# A nanobody interface with anti-sigma B factor antagonist

The target, anti-sigma B factor antagonist: MQDLHACNLQRWGLATLSNMLEQPLTHSFTDGKSAGTTILKLVGPLTLSTMFGFQNEFRAKTPQVMIVDLSESPYMDSAGLGLLMNYYVSAESHGRKLLLAGANERITAVMQMTKVDKILKNFPAVDAAEASL

The starting nanobody (VHH): QVQLVESGGGMVQPGGSLRLSCAASGFTFSSLLMSWVRRAPGKGPEWVSYIDTLVDIIDYADSVKGRFTISRDNAKNTLYLQMNSLKPEDTALYYCARSGLGEGFGWEIIWGQGTQVTVSS

Computed backbone of the complex, before any changes:
């Protein structure tokens, strides 16, 4: 029973996320200063209920470097963190990079509690993240 | 082996109440995001509510806000959904779901078998 449901459960998970109510998260993609760099700016919290509207677009973007600007994101939950970690794992397997910028104390606390801070680099601002390249 | 078993469904008249339970085993219950999802006849899955104890967040679909309450009892490894003021449109198969980071930091979703709720006169 559970083995047969594993594939269906992943499909239902995607459908569940697609059925979530519109939430106060907006996003934009812009080019960074370095070639091959894309900046994703998030305005609002990154949570299970808010990430639904952009997650497929995010996963499909494959620049050499993705910088996620969290300077206007007040918090995230474990689902939001999972989205970033899934992107990181995929990017690293293809020689690409994911960097974070501007995460506040609430977000960095979540990363520390989950040990994701040992994996994902958070810079004070986008300019600092770009300078590290 | 991860298992989620829902119970507490049944037939109830409009305006009635039911309390659904989801017994969880095979993983650490307190470290995961847990949710309720429902599927009405002839429709796709609809998210109902979730609770994330890592960051102390609870949220609900607009269609159930003020009527449904999600909670969890970590000592019993059980997730609950208290459903009040039930309406015929709440008729559905209700699933408990575990979602969040797995051991490889990938997003995982595990479902139970569901419990039927039928609201009719």
């Amino acid at each position: 029973m559970q083995d047969l449901h594993a594939c269906n459960l992943q499909r239902w998970g995607l459908a569940t996320l697609s059925n979530m109510l519109e939430q106060p998260l907006t996003h934009s993609f812009t080019d960074g200063k370095s070639a091959g760099t894309t900046i994703l700016k998030l305005v609002g919290p990154l949570t299970l209920s808010t990430m639904f509207g952009f997650q497929n677009e995010f996963r499909a973007k494959t620049p050499q470097v993705m910088i996620v600007d969290l300077s206007e994101s007040p918090y995230m939950d474990s689902a939001g963190l999972g989205l970033l970690m899934n992107y990181y794992v995929s990017a690293e397997s293809h020689g690409r990079k994911l960097l974070l910028a501007g995460a506040n104390e609430r977000i960095t606390a979540v990363m520390q509690m989950t040990k994701v801070d040992k994996i994902l680099k958070n810079f004070p601002a986008v300019d600092a993240a770009e300078a590290s390249l | 082996q991860v298992q989620l078993v829902e119970s507490g469904g049944g037939m109830v008249q409009p305006g009635g109440s039911l309390r659904l339970s989801c017994a969880a085993s095979g993983f650490t219950f307190s470290s995961l995001l847990m949710s309720w999802v429902r599927r009405a006849p002839g429709k796709g899955p609809e998210w109902v509510s979730y609770i994330d104890t890592l960051v102390d967040i609870i949220d609900y679909a607009d269609s159930v806000k003020g009527r449904f309450t999600i909670s969890r009892d970590n000592a019993k490894n059980t997730l609950y959904l208290q459903m009040n003021s039930l309406k015929p449109e709440d008729t559905a198969l209700y699933y408990c779901a575990r979602s969040g980071l797995g051991e490889g930091f990938g997003w995982e979703i595990i479902w139970g078998q569901g419990t039927q709720v039928t609201v009719s006169s």

The site on the target includes the helical stretch from Ser78 to Val89, helical residues Trp12, Leu48, Val110, Met113, Thr114 and Val116, and the loop from Tyr75 to Asp77. The starting nanobody has no reliable predicted placement on it.

Nothing here is measured in a lab: the structures are predicted, and each outcome reflects how the prediction rates the interface. Numbering runs sequentially along each chain, with no antibody scheme. Every edit is in the nanobody, and each design is made from and compared with the best design so far.

## CDR2 and CDR3 along the target's helices

What does p.Val55Thr + p.Leu101Phe do to the starting design?

It ranks far better, and both edits carry forward. The nanobody now has a defined placement, with Phe101 in CDR3 lying against target Leu81, Gly82, Met85, Thr114 and Val116, while Thr55 in CDR2 only grazes target Met76, Asp77 and Val110. A broad ring suits that largely nonpolar patch, where glycine leaves room. The contacts point to Phe101, but the two edits are not separated.

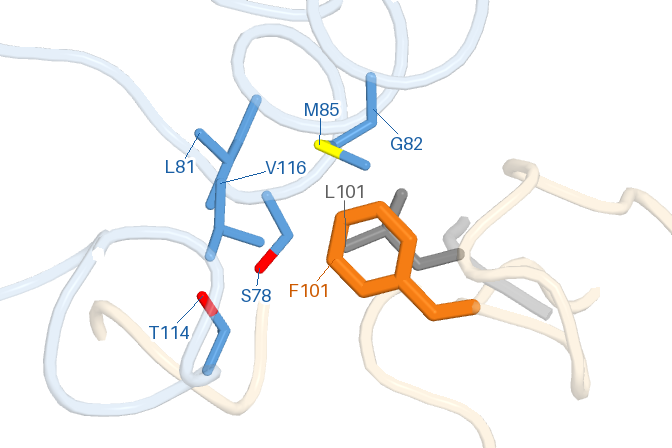
The p.Leu101Phe edit, with the old side chain gray, the new one orange, and target Ser78, Leu81, Gly82, Met85, Thr114 and Val116 blue. Here and below, any dashes link polar atoms that lie close in one sampled model; only those that persist from model to model count as bonds in the text.

How does p.Ile109Thr, in CDR3, fare?

The design ranks better, so Thr109 stays. Isoleucine brushes target Gln10, and threonine brushes target Asn8 just as lightly. Elsewhere, nanobody Trp111 comes to rest on target Trp12. A smaller, more polar side chain may suit this polar rim, though the benefit could be indirect.

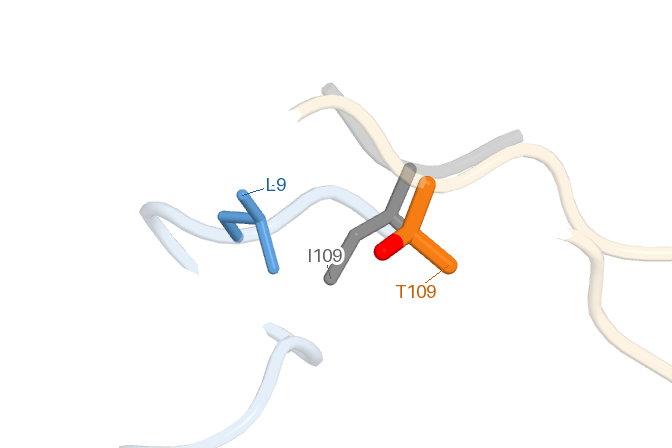
The p.Ile109Thr edit beside target Leu9.

What follows from p.Asp52Tyr in CDR2?

This design ranks far worse and is dropped. Although close to the like charge of target Asp77, nanobody Asp52 fits against Asp77 and Ser78 and hydrogen-bonds to that serine's backbone and side chain. With tyrosine, no dependable placement remains. The bulky ring probably cannot reproduce those short polar links.

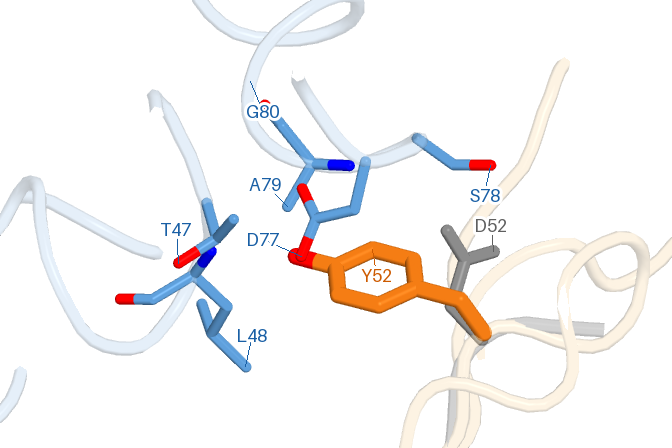
The p.Asp52Tyr variant laid onto the earlier pose, near target Leu48, Asp77, Ser78 and Ala79.

Where does the charge reversal p.Glu103Arg rank?

It ranks about the same, and Glu103 is retained. Neither side chain keeps a steady contact with the target, which probably explains why this CDR3 position tolerates either charge.

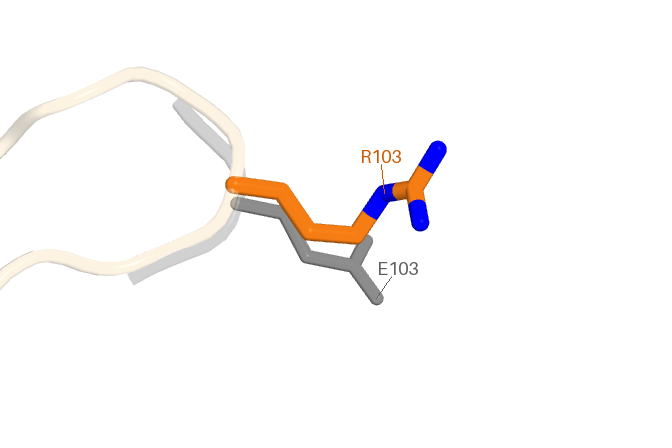
The p.Glu103Arg edit, with no target residue near enough to draw.

## The target's Ser78, Tyr75 and Met85 surfaces

What is the effect of p.Leu32Glu in CDR1?

The result ranks worse and is set aside. Leu32 rests on target Ser78, whereas glutamate finds no lasting partner. The nanobody shifts, gaining contacts through Thr55 and Ile57, but its Leu33 leaves target Leu48, and its Pro45 and Trp111 leave target Trp12. Leucine may steady this edge in a way that a charged, water-seeking side chain cannot.

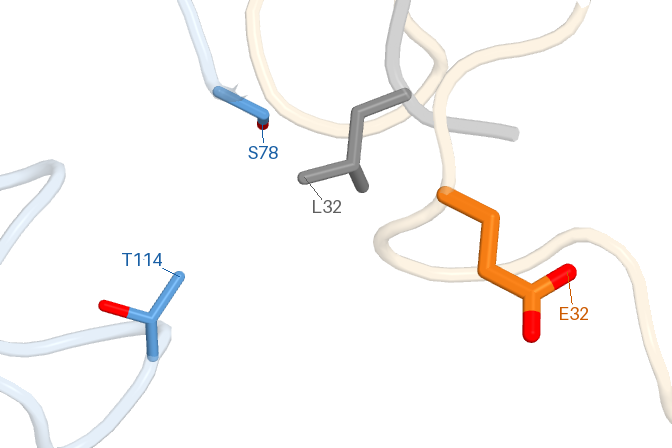
The p.Leu32Glu edit with target Ser78 and Thr114.

How does p.Phe101Asn compare?

It ranks far worse, so Phe101 stays. The ring covers the target patch around Leu81, Met85 and Val116, and with asparagine the nanobody can no longer be placed reliably. This lone edit shows that position 101 matters, presumably because a small polar amide makes a poor cover for a nonpolar surface.

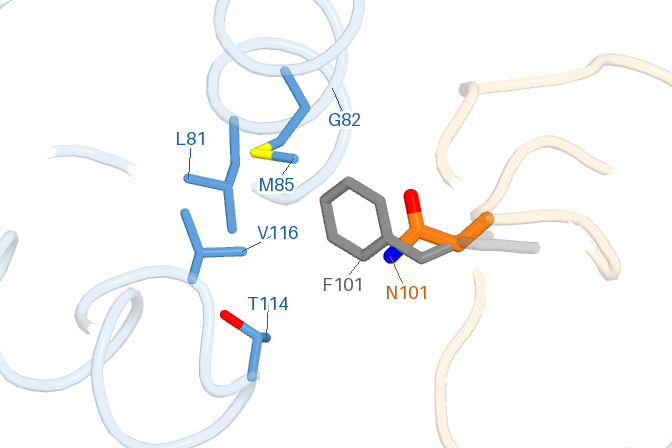
The p.Phe101Asn edit among target Leu81, Gly82, Met85, Thr114 and Val116.

What happens with p.Ser31Val + p.Ile57Tyr?

The pair ranks far worse and is not kept. Position 31 has no steady target contact before or after, and Tyr57 lies against target Tyr75 as Ile57 does. Yet the nanobody moves, parting its Leu33 from target Leu48 and its Trp111 from target Trp12. The local contacts do not explain the drop or show which edit causes it.

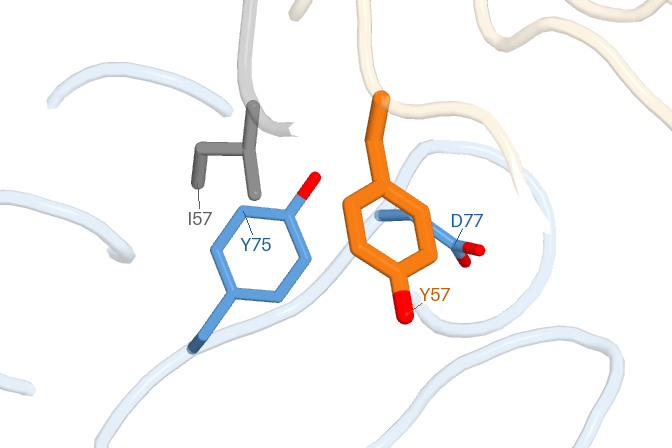
The p.Ile57Tyr edit next to target Tyr75 and Asp77.

And with p.Ile57Phe + p.Phe101Leu?

This combination ranks worse, and neither edit is adopted. Phe57 only skims target Tyr75, and Leu101 retains just Met85 from the target patch under the ring. As the pose shifts, nanobody Leu32 and Leu33 lose their packing too. Leucine seems too small to span the patch, though either edit could contribute.

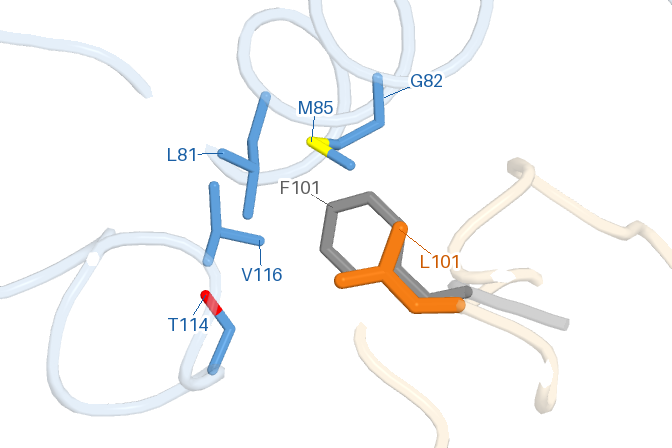
The p.Phe101Leu edit facing target Leu81, Gly82, Met85, Thr114 and Val116.

What comes of p.Phe101Pro + p.Phe105Glu, both in CDR3?

The design ranks far worse and is discarded. Pro101 holds no steady contact. Phe105 lies across target Met85, Lys115, Val116 and Ile119, of which Glu105 keeps only Ile119. In the shifted pose, nanobody Leu54 reaches target Val110, but contacts with target Trp12 and Ala79 are lost. Removing both rings probably uncovers the nonpolar surface, and proline may also reshape the loop.

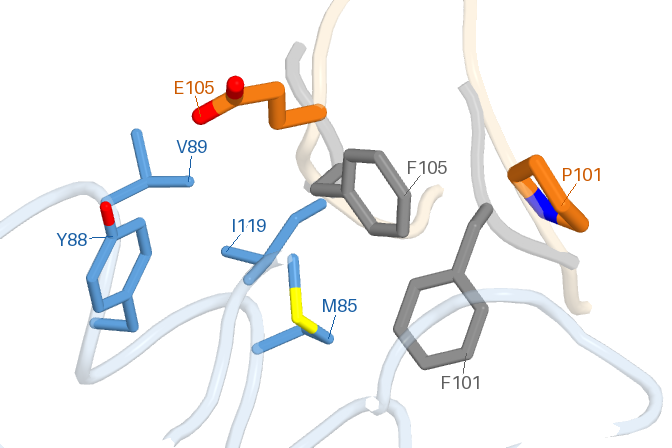
The p.Phe101Pro + p.Phe105Glu edits, with the old binder laid onto the new pose, near target Met85, Tyr88, Val89 and Ile119.

## The CDR1 edge and the middle of CDR3

Where does p.Ser30Asn + p.Gly106Ile land?

It ranks better and becomes the best design so far. Position 30 has no steady target contact either way. Gly106 merely brushes target Asn86, while Ile106 sets a branched nonpolar side chain against target Val89. The pose adjusts: nanobody Thr55 settles on target Asp77 and Val110, Ile57 also reaches that aspartate, and Trp111 leaves target Trp12. The new hydrophobic pairing is a plausible cause, although it is not tested alone.

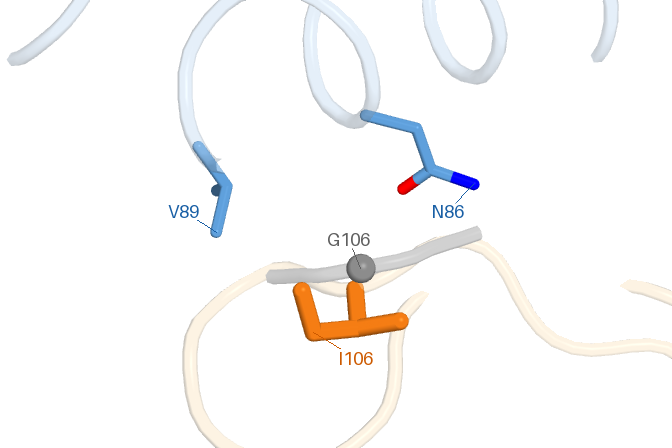
The p.Gly106Ile edit with target Asn86 and Val89.

How does p.Ser31Asp + p.Phe101Leu turn out?

It ranks worse, leaving the best design so far unchanged. Asp31, like serine, has no stable target partner. The pose shifts, and Leu101 reaches target Met85 and Thr114 but misses Leu81, Gly82 and Val116. Both designs that restore leucine lose coverage and rank worse, which suggests a preference for the ring, though each carries another edit.

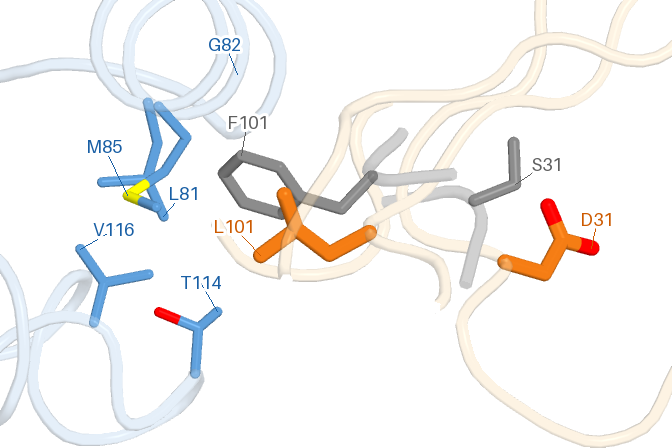
The p.Ser31Asp + p.Phe101Leu edits, with target Leu81, Gly82, Met85, Thr114 and Val116.

## CDR2 at the target's Leu48 and Asp77

What does p.Tyr50Met + p.Ile106His do?

Together the edits rank far worse and are dropped. Tyr50 lies against target Leu48 and Asp77 and hydrogen-bonds to the aspartate, while methionine keeps only the leucine contact. His106 trades target Val89 for a faint touch on Asn86. The nanobody shifts, its Trp47 leaving target Ser49 and Phe52, and its Asp52 losing its packing against target Asp77. Both the missing hydrogen bond and the lost nonpolar contacts may matter.

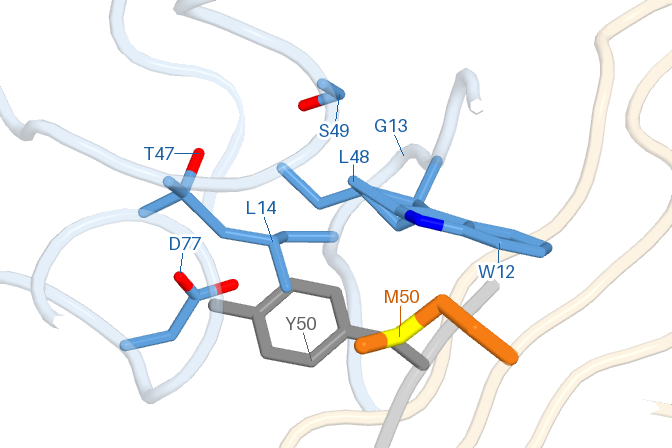
The p.Tyr50Met edit near target Trp12, Thr47, Leu48, Ser49 and Asp77.

What about p.Tyr50Leu alone?

This design ranks far worse, so Tyr50 remains. Leucine still meets target Leu48 but has no hydroxyl to offer target Asp77. In the shifted pose, nanobody Leu54 gains contacts while Thr55, Ile57 and Asp59 lose some. Nonpolar character alone appears insufficient here, and tyrosine's reach and hydrogen bond probably help set the orientation.

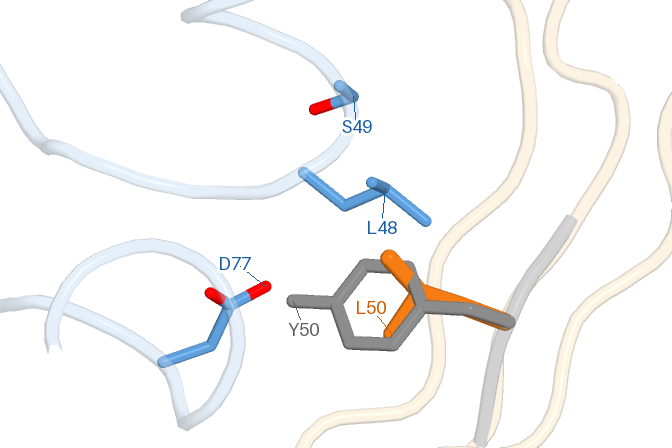
The p.Tyr50Leu edit, with the old binder laid onto the new pose, beside target Leu48, Ser49 and Asp77.

How does p.Tyr50His + p.Asp52Thr rank?

Far worse, and neither edit goes forward. The nanobody takes a different pose. His50 touches target Asp77 without the hydrogen bond or the contact with target Leu48, and Thr52 sits against target Met113, with the bonds to target Ser78 gone. Both replacements can form hydrogen bonds in principle, so length and geometry seem to count as well as polarity.

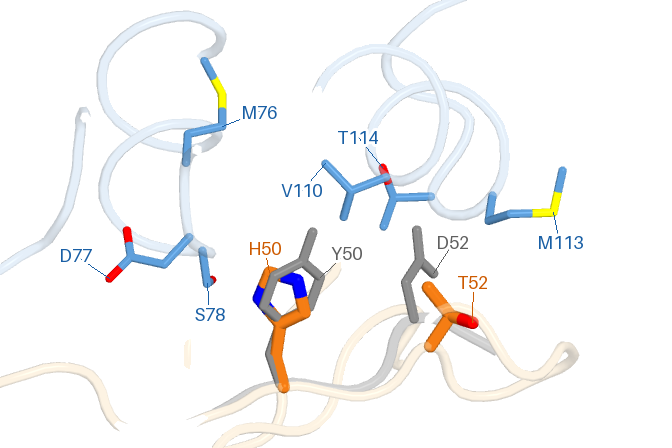
The p.Tyr50His + p.Asp52Thr edits, with the old binder laid onto the new pose, near target Asp77, Ser78, Val110 and Met113.

## Around the target's Ala79 and Tyr75

What results from p.Leu33Val + p.Thr109Asn?

The ranking is essentially unchanged, and the edits are not taken up. Leu33 rests against target Leu48 and Ala79, while the shorter valine only grazes them and Ser78. Position 109 now has no steady contact as either threonine or asparagine. Looser packing at position 33 appears tolerable, at least in this pairing.

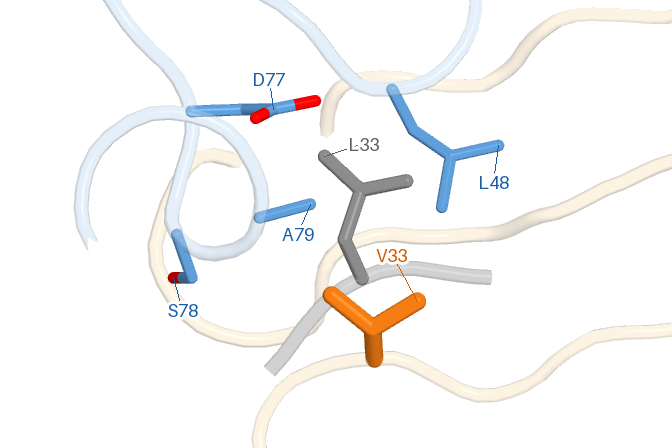
The p.Leu33Val edit with target Leu48, Asp77, Ser78 and Ala79.

How does p.Ile57Phe + p.Trp107Asn fare?

The design ranks far worse and is set aside. Ile57 sits against target Tyr75 and Asp77, while Trp107 covers target Ser78, Ala79 and Gly82 and hydrogen-bonds through its backbone to target Asn86. After the edits, no trustworthy placement is found. Those small helix residues leave room for a large ring that asparagine probably cannot fill, but Phe57 may share the responsibility.

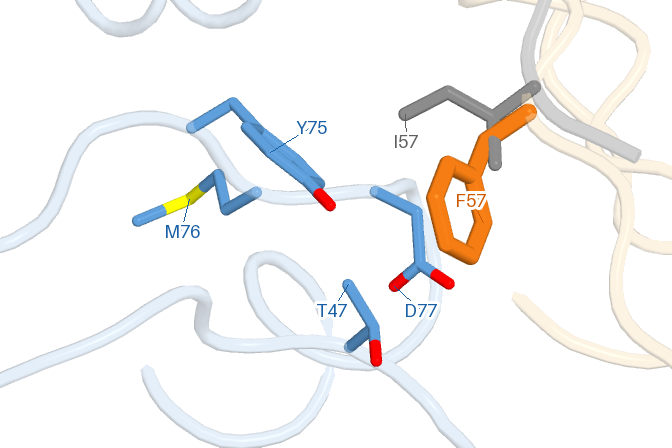
The p.Ile57Phe edit near target Thr47, Tyr75, Met76 and Asp77.

What is the outcome of p.Ile57Arg + p.Phe105Gly?

It ranks far worse and is not kept. Arg57 lies against target Thr47, forming no salt bridge with target Asp77. Gly105 only skims target Met85 and Asn86, giving up the ring's broad contact. The pose shifts, and nanobody Asp52, Thr55 and Asp59 lose packing. Lost nonpolar surface and a more flexible CDR3 are plausible causes, though arginine's share is unknown.

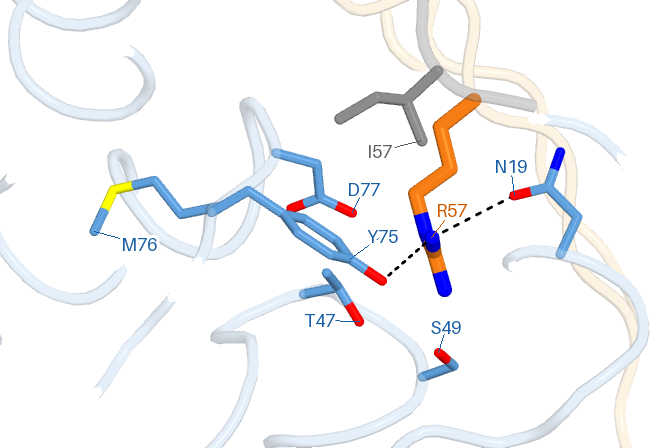
The p.Ile57Arg edit among target Thr47, Ser49, Tyr75 and Asp77.

## The whole interface

The best design overall carries p.Ser30Asn + p.Val55Thr + p.Leu101Phe + p.Gly106Ile + p.Ile109Thr. It ranks far better than the start and has a confidently predicted interface.

Its sequence: QVQLVESGGGMVQPGGSLRLSCAASGFTFNSLLMSWVRRAPGKGPEWVSYIDTLTDIIDYADSVKGRFTISRDNAKNTLYLQMNSLKPEDTALYYCARSGFGEGFIWETIWGQGTQVTVSS

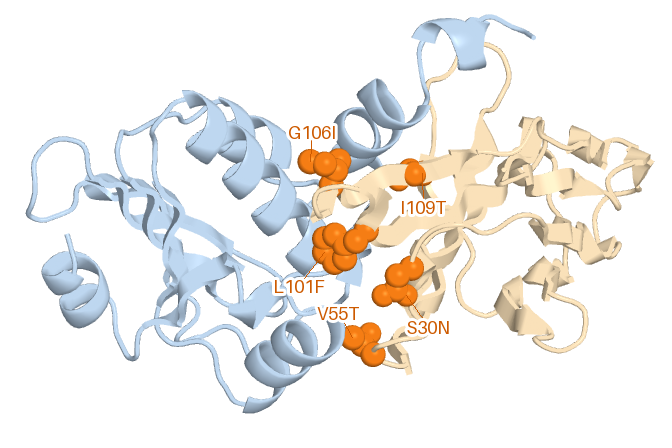
The final complex, with the target pale blue, the nanobody pale orange, and side chains that differ from the start as orange spheres.

The predictions favor large nonpolar side chains in CDR3. The clearest case is Phe101, over target Leu81, Gly82, Met85, Thr114 and Val116. Paired edits also support Phe105 near target Met85 and Ile119, Ile106 on target Val89, and Trp107 over target Ala79 and Gly82.

In CDR2 they favor precise polar contacts, with Tyr50 hydrogen-bonded to target Asp77 and Asp52 to target Ser78, despite the neighboring like charge. Around these, aliphatic side chains suit nanobody positions 32, 33 and, less certainly, 57. Nanobody position 103 accepts either charge, and a small polar residue suits 109.

The changes to avoid, by these predictions, are shrinking the CDR3 rings or making them polar, swapping Tyr50 or Asp52 for side chains that lose their hydrogen bonds, and putting glutamate at position 32. Aromatic residues or arginine at 57 also call for caution: every design carrying one ranks worse or far worse, though always alongside another edit.